# Antibody Fv variants against the cold shock-like protein CspD

The starting design was an antibody Fv modelled against CspD from Gammaproteobacteria. All structures and outcomes here are computed predictions, not laboratory measurements.

Target: MATGTVKWFNNAKGYGFILPDEGIDDLFAHYSTISMDGYKTLKAGQPVSFEVEPGDKGLHAVNITVTEEAMA

Starting design: VH: EVQLVESGGGLVQPGGSLRLSCAASGFTSGFATIHWVRQAPGKGLEWLGEIQTDFGDIDYADSVKGRFTISADTSKNTAYLQMNSLRAEDTAVYYCARAVISSSLKLEVYWGQGTLVTVSS VL: DIQMTQSPSSLSASVGDRVTITCRASQDVSDWLAWYQQKPGKAPKLLIYSASSLESGVPSRFSGSGSGTDFTLTISSLQPEDFATYYCQQYLGTTDTFGQGTKVEIK

Computed backbone of the complex, before any changes:
């Protein structure tokens, strides 16, 4: 389980990239790997947790969950 | 069978408006994007914009922002291109295309056969 | 918008020739690049995606290479059915853009 921040996500195309908190390279993020109900999109700056998998053209983020900040 | 059919093309005067439709059939449900692409006679392909049909997220090319509007009606499996303030240089064949990028990065794209728009006095 | 510049804009070649078409992006598009073939009166047909991946049903004489800003489509042995106009298209980020096209004519 890794954490990071959404670099950008194009909602019309259904993909984008995540900046991991640890490591160097951006991770590819596809809408089908987002583990949330309803509209499966991300926004730049959102904190996320995910698993890292090797993909055809580099590392991919999978099982992506938006990390909600607690509201107090 | 996967099909996209454009309609609504025709002759229109400069300054006029026209609405094109792109009806999709034979697709399984899923996250997909409808693109509009035009081609002036004897010229290359020009991307105009795209819409994610389920949730309505839209991108436009800079060249058509403010004059063209993309929309969709998911109950009819149809995307629309509303063209306003038409000029002679908007004369072209207008294609729609449905594109999907899979989680394994495979690109799947299907094109319609196009509809001709002629802007002339 | 990312500008895509193709070279040459047209060429003439004989059946059996090796044909090379190049495409340059104004900024890094990684390998998010497709090549299309279009014949007169027809919609474009996808040949190559992800810069070098051959679409199903496309003959193996077509190949793509490159990444970043410089890309090449190669036809290893031109056939009579290959005369057409070829377009590159980048699909990274929020917009897509096409090159201006390369018309391949048979001598």
């Amino acid at each position: 389980m890794a954490t990071g921040t959404v670099k950008w996500f194009n909602n019309a195309k259904g993909y984008g990239f995540i900046l991991p908190d640890e490591g160097i390279d951006d991770l590819f993020a596809h809408y089908s790997t987002i583990s949330m109900d309803g509209y499966k999109t991300l926004k730049a700056g959102q904190p996320v947790s995910f698993e890292v998998e090797p993909g055809d053209k580099g590392l991919h983020a999978v099982n992506i969950t938006v990390t909600e900040e607690a509201m107090a | 069978e996967v099909q996209l059919v454009e309609s609504g093309g025709g002759l229109v005067q400069p300054g006029g408006s026209l609405r094109l439709s792109c009806a999709a059939s034979g697709f399984t449900s899923g996250f997909a994007t409808i693109h509009w692409v035009r081609q002036a006679p004897g010229k290359g392909l020009e991307w105009l914009g795209e819409i994610q049909t389920d949730f309505g997220d839209i991108d436009y090319a800079d060249s058509v922002k403010g004059r063209f509007t993309i929309s969709a009606d998911t109950s009819k499996n149809t995307a629309y291109l509303q063209m306003n303030s038409l000029r002679a240089e908007d004369t072209a064949v207008y294609y729609c295309a449905r594109a999907v990028i899979s989680s394994s990065l495979k690109l799947e794209v299907y094109w319609g056969q196009g509809t001709l728009v002629t802007v002339s006095s | 918008d990312i500008q895509m510049t193709q070279s040459p804009s047209s060429l003439s070649a004989s059946v059996g020739d090796r044909v090379t078409i190049t495409c340059r992006a104004s900024q890094d598009v990684s390998d998010w690049l497709a090549w299309y073939q279009q014949k007169p009166g027809k919609a474009p047909k996808l040949l190559i995606y992800s810069a070098s991946s051959l679409e199903s049903g496309v003959p193996s004489r077509f190949s793509g290479s490159g990444s970043g800003t410089d890309f090449t489509l190669t036809i290893s042995s031109l056939q009579p059915e290959d005369f057409a106009t070829y377009y590159c298209q980048q699909y990274l980020g929020t917009t897509d853009t096409f090159g201006q096209g390369t018309k391949v004519e048979i001598k």

Numbering is sequential along each chain. HC and LC mark the antibody's heavy and light chains; unmarked residues are the target's.

The Fv sat across CspD's aromatic strands and neighbouring loops. LC W32 covered Y15, F17 and F28, while HC F31 lay against A12, K13, G14 and Y31. HC E50 and LC D96 formed salt bridges with K13, as LC D31 did with K57. This was the first working design, the baseline for comparison until a variant improved on it.

## 1. HC D59→S and LC Y91→G

HC D59 had hydrogen-bonded to N10, and the LC Y91 backbone to Y15. Predicted binding was weaker, and the pose became uncertain. Serine may have fallen short of N10, or glycine may have loosened CDR-L3.

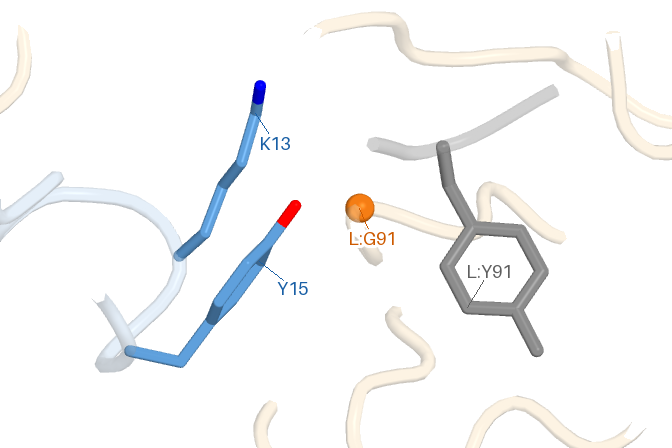
LC Y91→G near K13 and Y15, with the old side chain gray, the new one orange and target residues blue. Throughout, dashed lines are the polar contacts of just the one model drawn; only those that persist from model to model count as bonds in the text.

## 2. HC G30→Y and HC L105→F

HC G30 had no lasting target contact; HC L105 rested against F28, K57 and H60. The pair brought a predicted loss. Without a reliable pose, crowding by either new ring remained a guess.

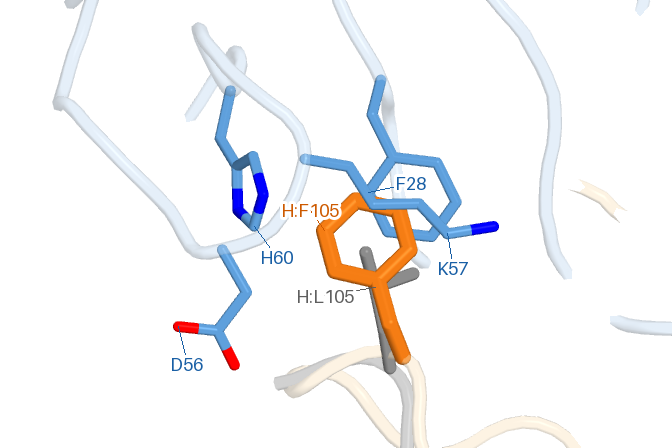
HC L105→F beside F28, D56, K57 and H60.

## 3. HC F55→Y and HC L105→G

HC F55 lay against Y39, and HC L105 against F28, K57 and H60. Predicted binding was stronger, making this the working design. Tyrosine kept the Y39 contact, while glycine only grazed F28 and K57. LC W32 now met K57, LC S50 exchanged its backbone bond to K57 for a side-chain one, and the LC G93 backbone bonded to Y15. Removing leucine possibly let K57 settle against the light chain.

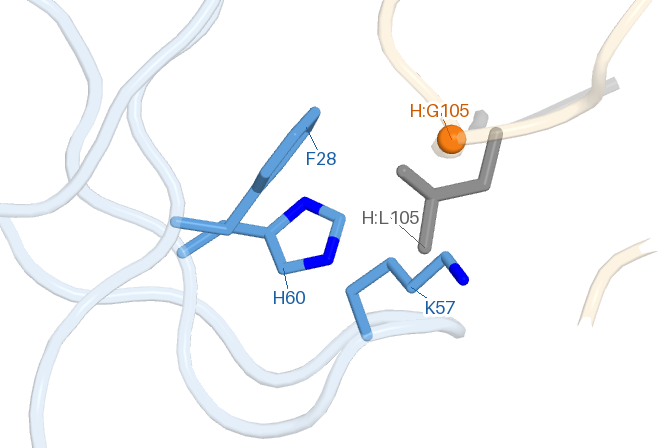
HC L105→G beside F28, K57 and H60.

## 4. HC E50→S and LC D96→G

Both acids had formed salt bridges with K13, and HC E50 also touched A12. A large predicted loss followed. No dependable pose emerged, plausibly because the lysine had lost its charge partners.

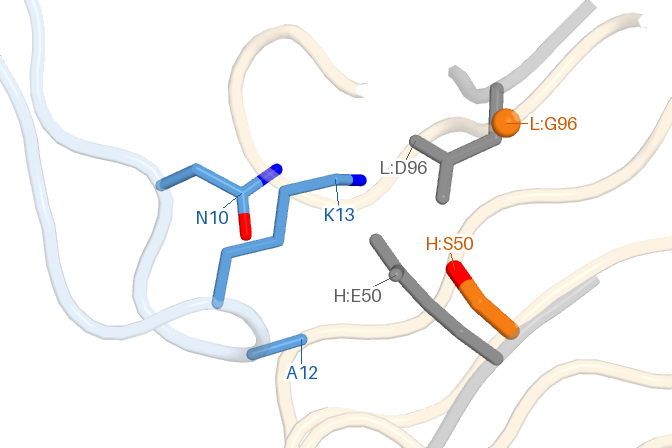
HC E50→S and LC D96→G laid onto the earlier pose, with N10, A12 and K13.

## 5. LC G93→Y and LC T95→P

The LC G93 backbone had bonded to N10, K13 and Y15; LC T95 only brushed K13. Predicted binding was essentially unchanged, and the working design stayed. Tyrosine leaned on W8, proline made no lasting contact, LC L92 reached F17 and LC T94 bonded to N10. These additions may have offset the lost backbone bonds.

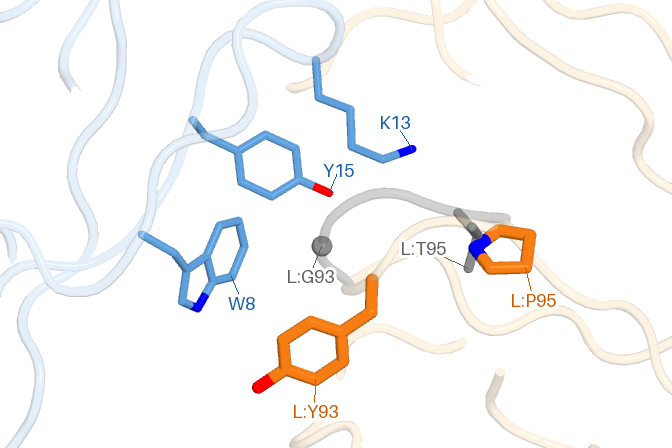
LC G93→Y and LC T95→P near W8, K13 and Y15.

## 6. HC Y55→N and HC I101→A

HC Y55 rested on Y39, while HC I101 touched Y15 and bonded to H30 through its backbone. Predicted binding was far weaker. The variant could not be placed reliably; both replacements removed nonpolar surface that probably suited the target's tyrosines.

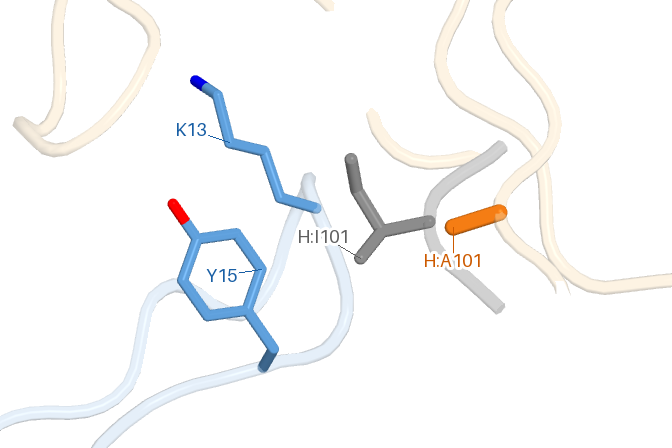
HC I101→A laid onto the earlier pose, with K13 and Y15.

## 7. HC F31→Q and LC D31→L

HC F31 had covered A12, K13, G14 and Y31, and LC D31 had paired with K57. The predicted loss was large, leaving no trustworthy pose. Losing the broad ring, the salt bridge or both could explain it.

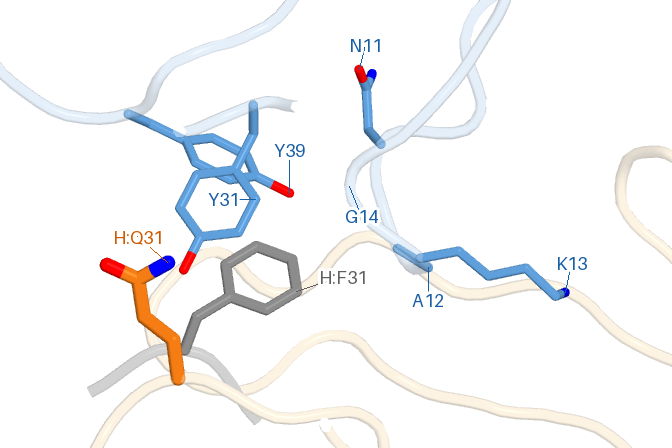
HC F31→Q laid onto the earlier pose, with N11, A12, K13, G14, Y31 and Y39.

## 8. HC S102→E and HC S103→K

HC S102 skimmed F28 and H30, and HC S103 sat against H30. A predicted gain made this the working design. Both new residues bonded to H30 through their backbones, and lysine lay along H30 and T33, although LC G93 lost its N10 bond. Better seating of CDR-H3 seemed likelier than a charge effect, since no salt bridge to the target appeared.

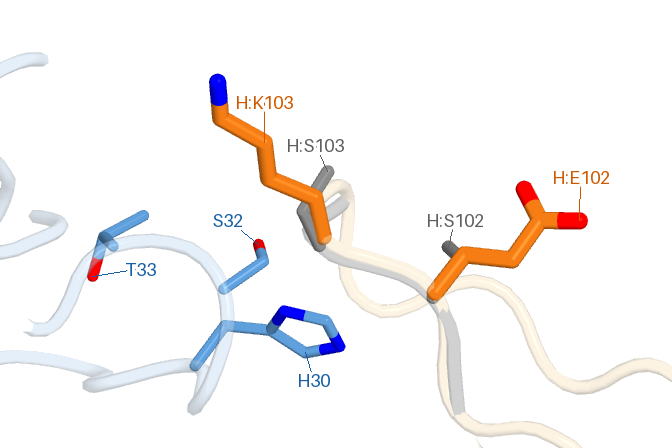
HC S102→E and HC S103→K near H30, S32 and T33.

## 9. LC L92→P and LC D96→E

LC L92 touched W8, and LC D96 paired with K13. Predicted binding came out much weaker. Both contacts survived, but K57 lost its salt bridge to LC D31, its contact with LC W32 and its bond to LC S50. Proline's rigidity or the longer acid may have shifted the light chain.

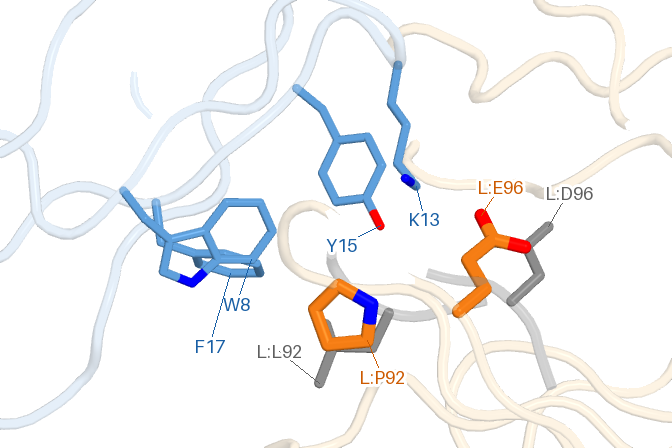
LC L92→P and LC D96→E with W8, K13, Y15 and F17.

## 10. HC K103→S and HC G105→L

HC K103 lay along H30 and T33, while HC G105 grazed F28 and K57. Restoring the starting residues gave a predicted loss. Serine kept the backbone bond to H30 but missed T33. Leucine regained F28 and K57, while LC W32 and LC S50 let go of K57, again suggesting that bulk here competed with the light chain.

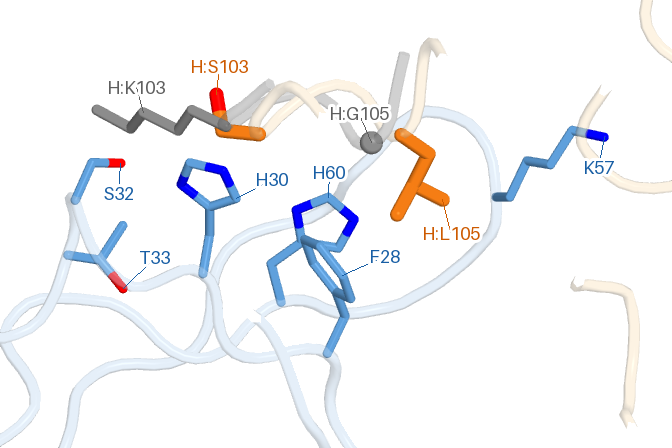
HC K103→S and HC G105→L with F28, H30, S32, T33, K57 and H60.

## 11. HC E50→F and LC W32→Y

HC E50 touched A12 and paired with K13; LC W32 spanned Y15, F17, F28 and K57. Predicted binding was far weaker. Phenylalanine kept only A12, the smaller tyrosine missed F28, and HC D57 lost its Y39 bond. New HC Y55 contacts with K40 and T41 apparently could not compensate.

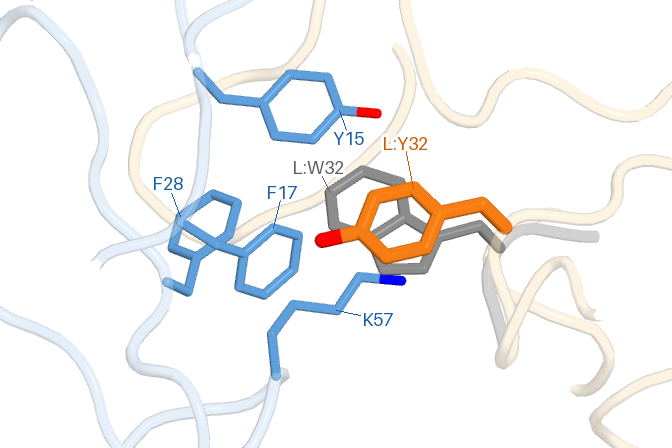
LC W32→Y against Y15, F17, F28 and K57.

## 12. HC F31→L and HC Y55→E

HC F31 covered A12 through G14 and Y31; HC Y55 met Y39. The result was weaker predicted binding. Leucine held only Y31, adding a backbone bond to it. Glutamate still touched Y39, but HC D57 no longer rested there. Flat rings probably fitted these surfaces better.

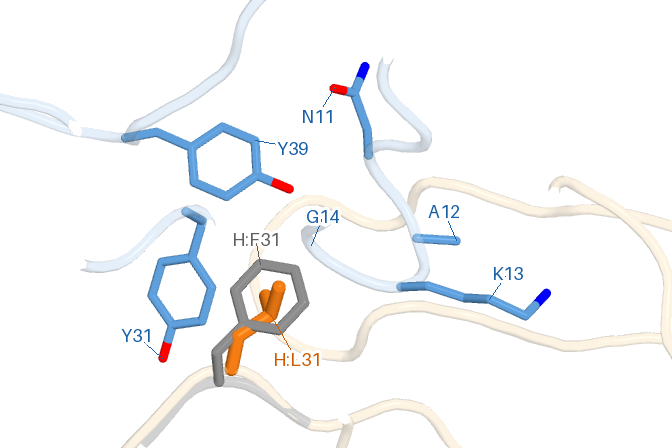
HC F31→L with N11, A12, K13, G14, Y31 and Y39.

## 13. HC D54→E and LC T94→S

HC D54 had no persistent target contact, and the LC T94 backbone bonded to K13. Stronger predicted binding made this the working design. Glutamate also stayed clear of the target, while serine bonded to N10 instead of K13. That bond may have helped, though the contacts did not clearly explain the gain.

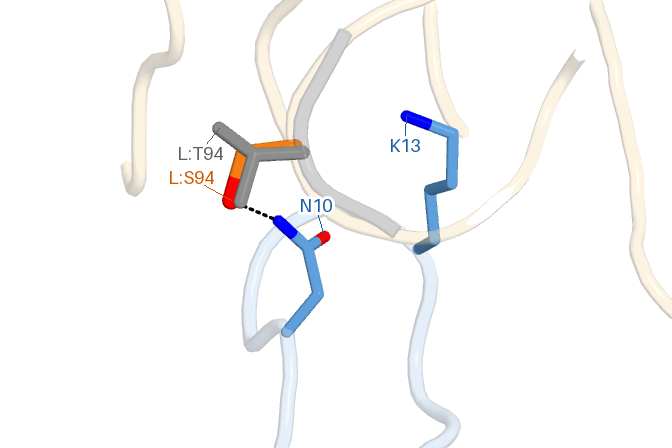
LC T94→S beside N10 and K13.

## 14. HC F31→N and HC D59→S

HC F31 lay across A12 through G14 and Y31, and HC D59 bonded to N10. Together the replacements caused a large predicted loss. Asparagine retained only Y31, serine lost touch with the target, and the bonds from LC S94 to N10 and HC E102 to H30 vanished. Although LC G93 regained N10, the grip on this loop had probably loosened.

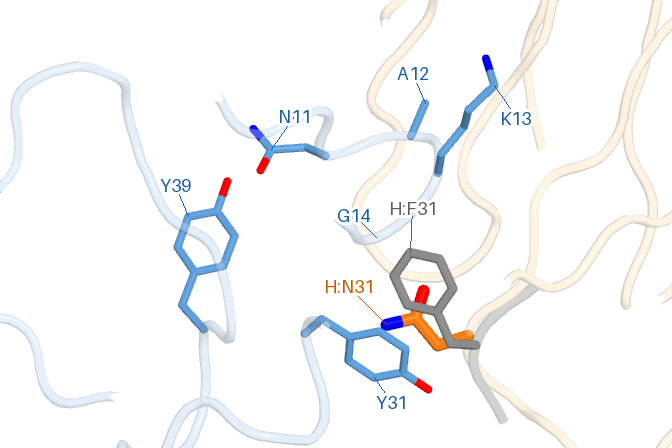
HC F31→N with N11, A12, K13, G14, Y31 and Y39.

## 15. HC E102→T and HC S104→D

The HC E102 backbone bonded to H30; HC S104 brushed F28, D56, K57 and H60. Predicted binding weakened. Threonine lost the H30 bond, perhaps because its branched side chain altered the loop. Aspartate stayed near D56, where like charges may have repelled.

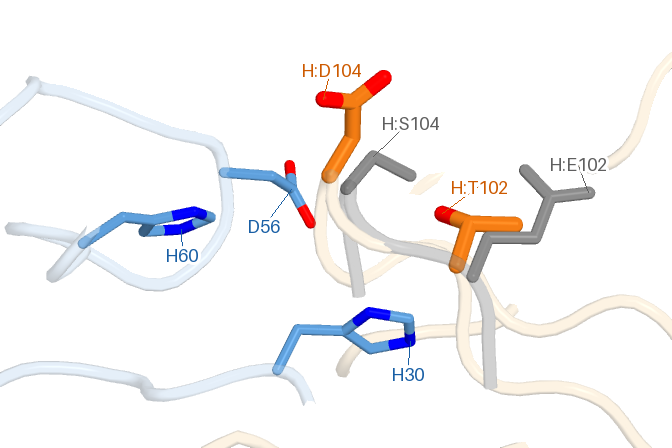
HC E102→T and HC S104→D near H30, D56 and H60.

## 16. HC G105→Q and LC L92→K

HC G105 skimmed F28 and K57, and LC L92 rested on W8. This variant showed a large predicted loss. Glutamine met F28 and lysine kept W8, but LC D31 and LC W32 released K57, and HC E102 lost its H30 bond. Renewed bulk in CDR-H3 or positive charge near W8 could have been responsible.

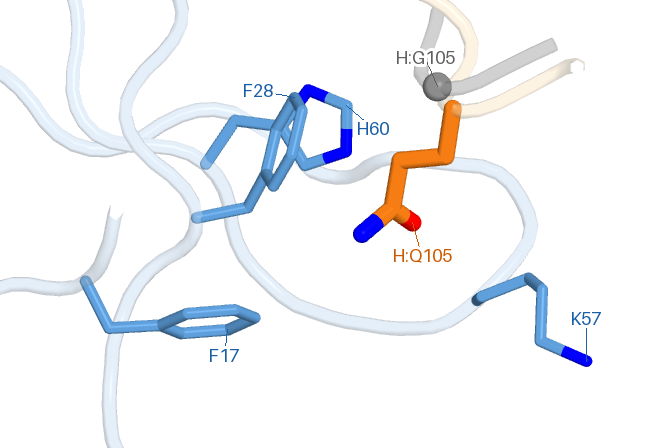
HC G105→Q with F17, F28, K57 and H60.

## The final design and what CspD favors

Variant 13 was best overall, carrying HC D54→E, F55→Y, S102→E, S103→K and L105→G, plus LC T94→S. Its predicted binding was far stronger than the start's, with moderate confidence in the interface.

Final design: VH: EVQLVESGGGLVQPGGSLRLSCAASGFTSGFATIHWVRQAPGKGLEWLGEIQTEYGDIDYADSVKGRFTISADTSKNTAYLQMNSLRAEDTAVYYCARAVIEKSGKLEVYWGQGTLVTVSS VL: DIQMTQSPSSLSASVGDRVTITCRASQDVSDWLAWYQQKPGKAPKLLIYSASSLESGVPSRFSGSGSGTDFTLTISSLQPEDFATYYCQQYLGSTDTFGQGTKVEIK

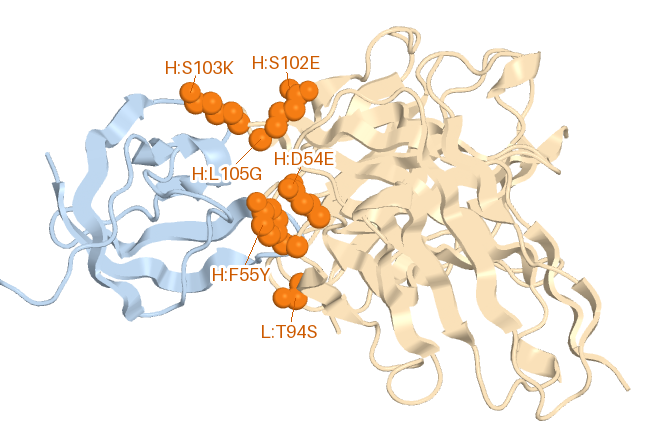
The final complex, with the target pale blue, the binder pale orange and changed side chains as orange spheres.

Because replacements came in pairs, each position's role was inferred. The predictions favored acids at HC 50 and LC 96 for K13, and at LC 31 for K57, with HC D59 and LC S94 bonding to N10. They favored rings at HC 31 against A12 through G14 and Y31, at HC 55 against Y39, and at LC 32, where tryptophan spanned Y15, F17 and F28. Nonpolar HC I101 and LC L92 suited Y15 and W8, while HC E102 and HC K103 offered backbone bonds to H30.

The predictions argued against removing those acids, shrinking the rings, placing an acid near D56, or putting proline or lysine at LC 92. They also favored glycine at HC 105, where larger side chains reached F28 but accompanied a poorer light-chain hold on K57.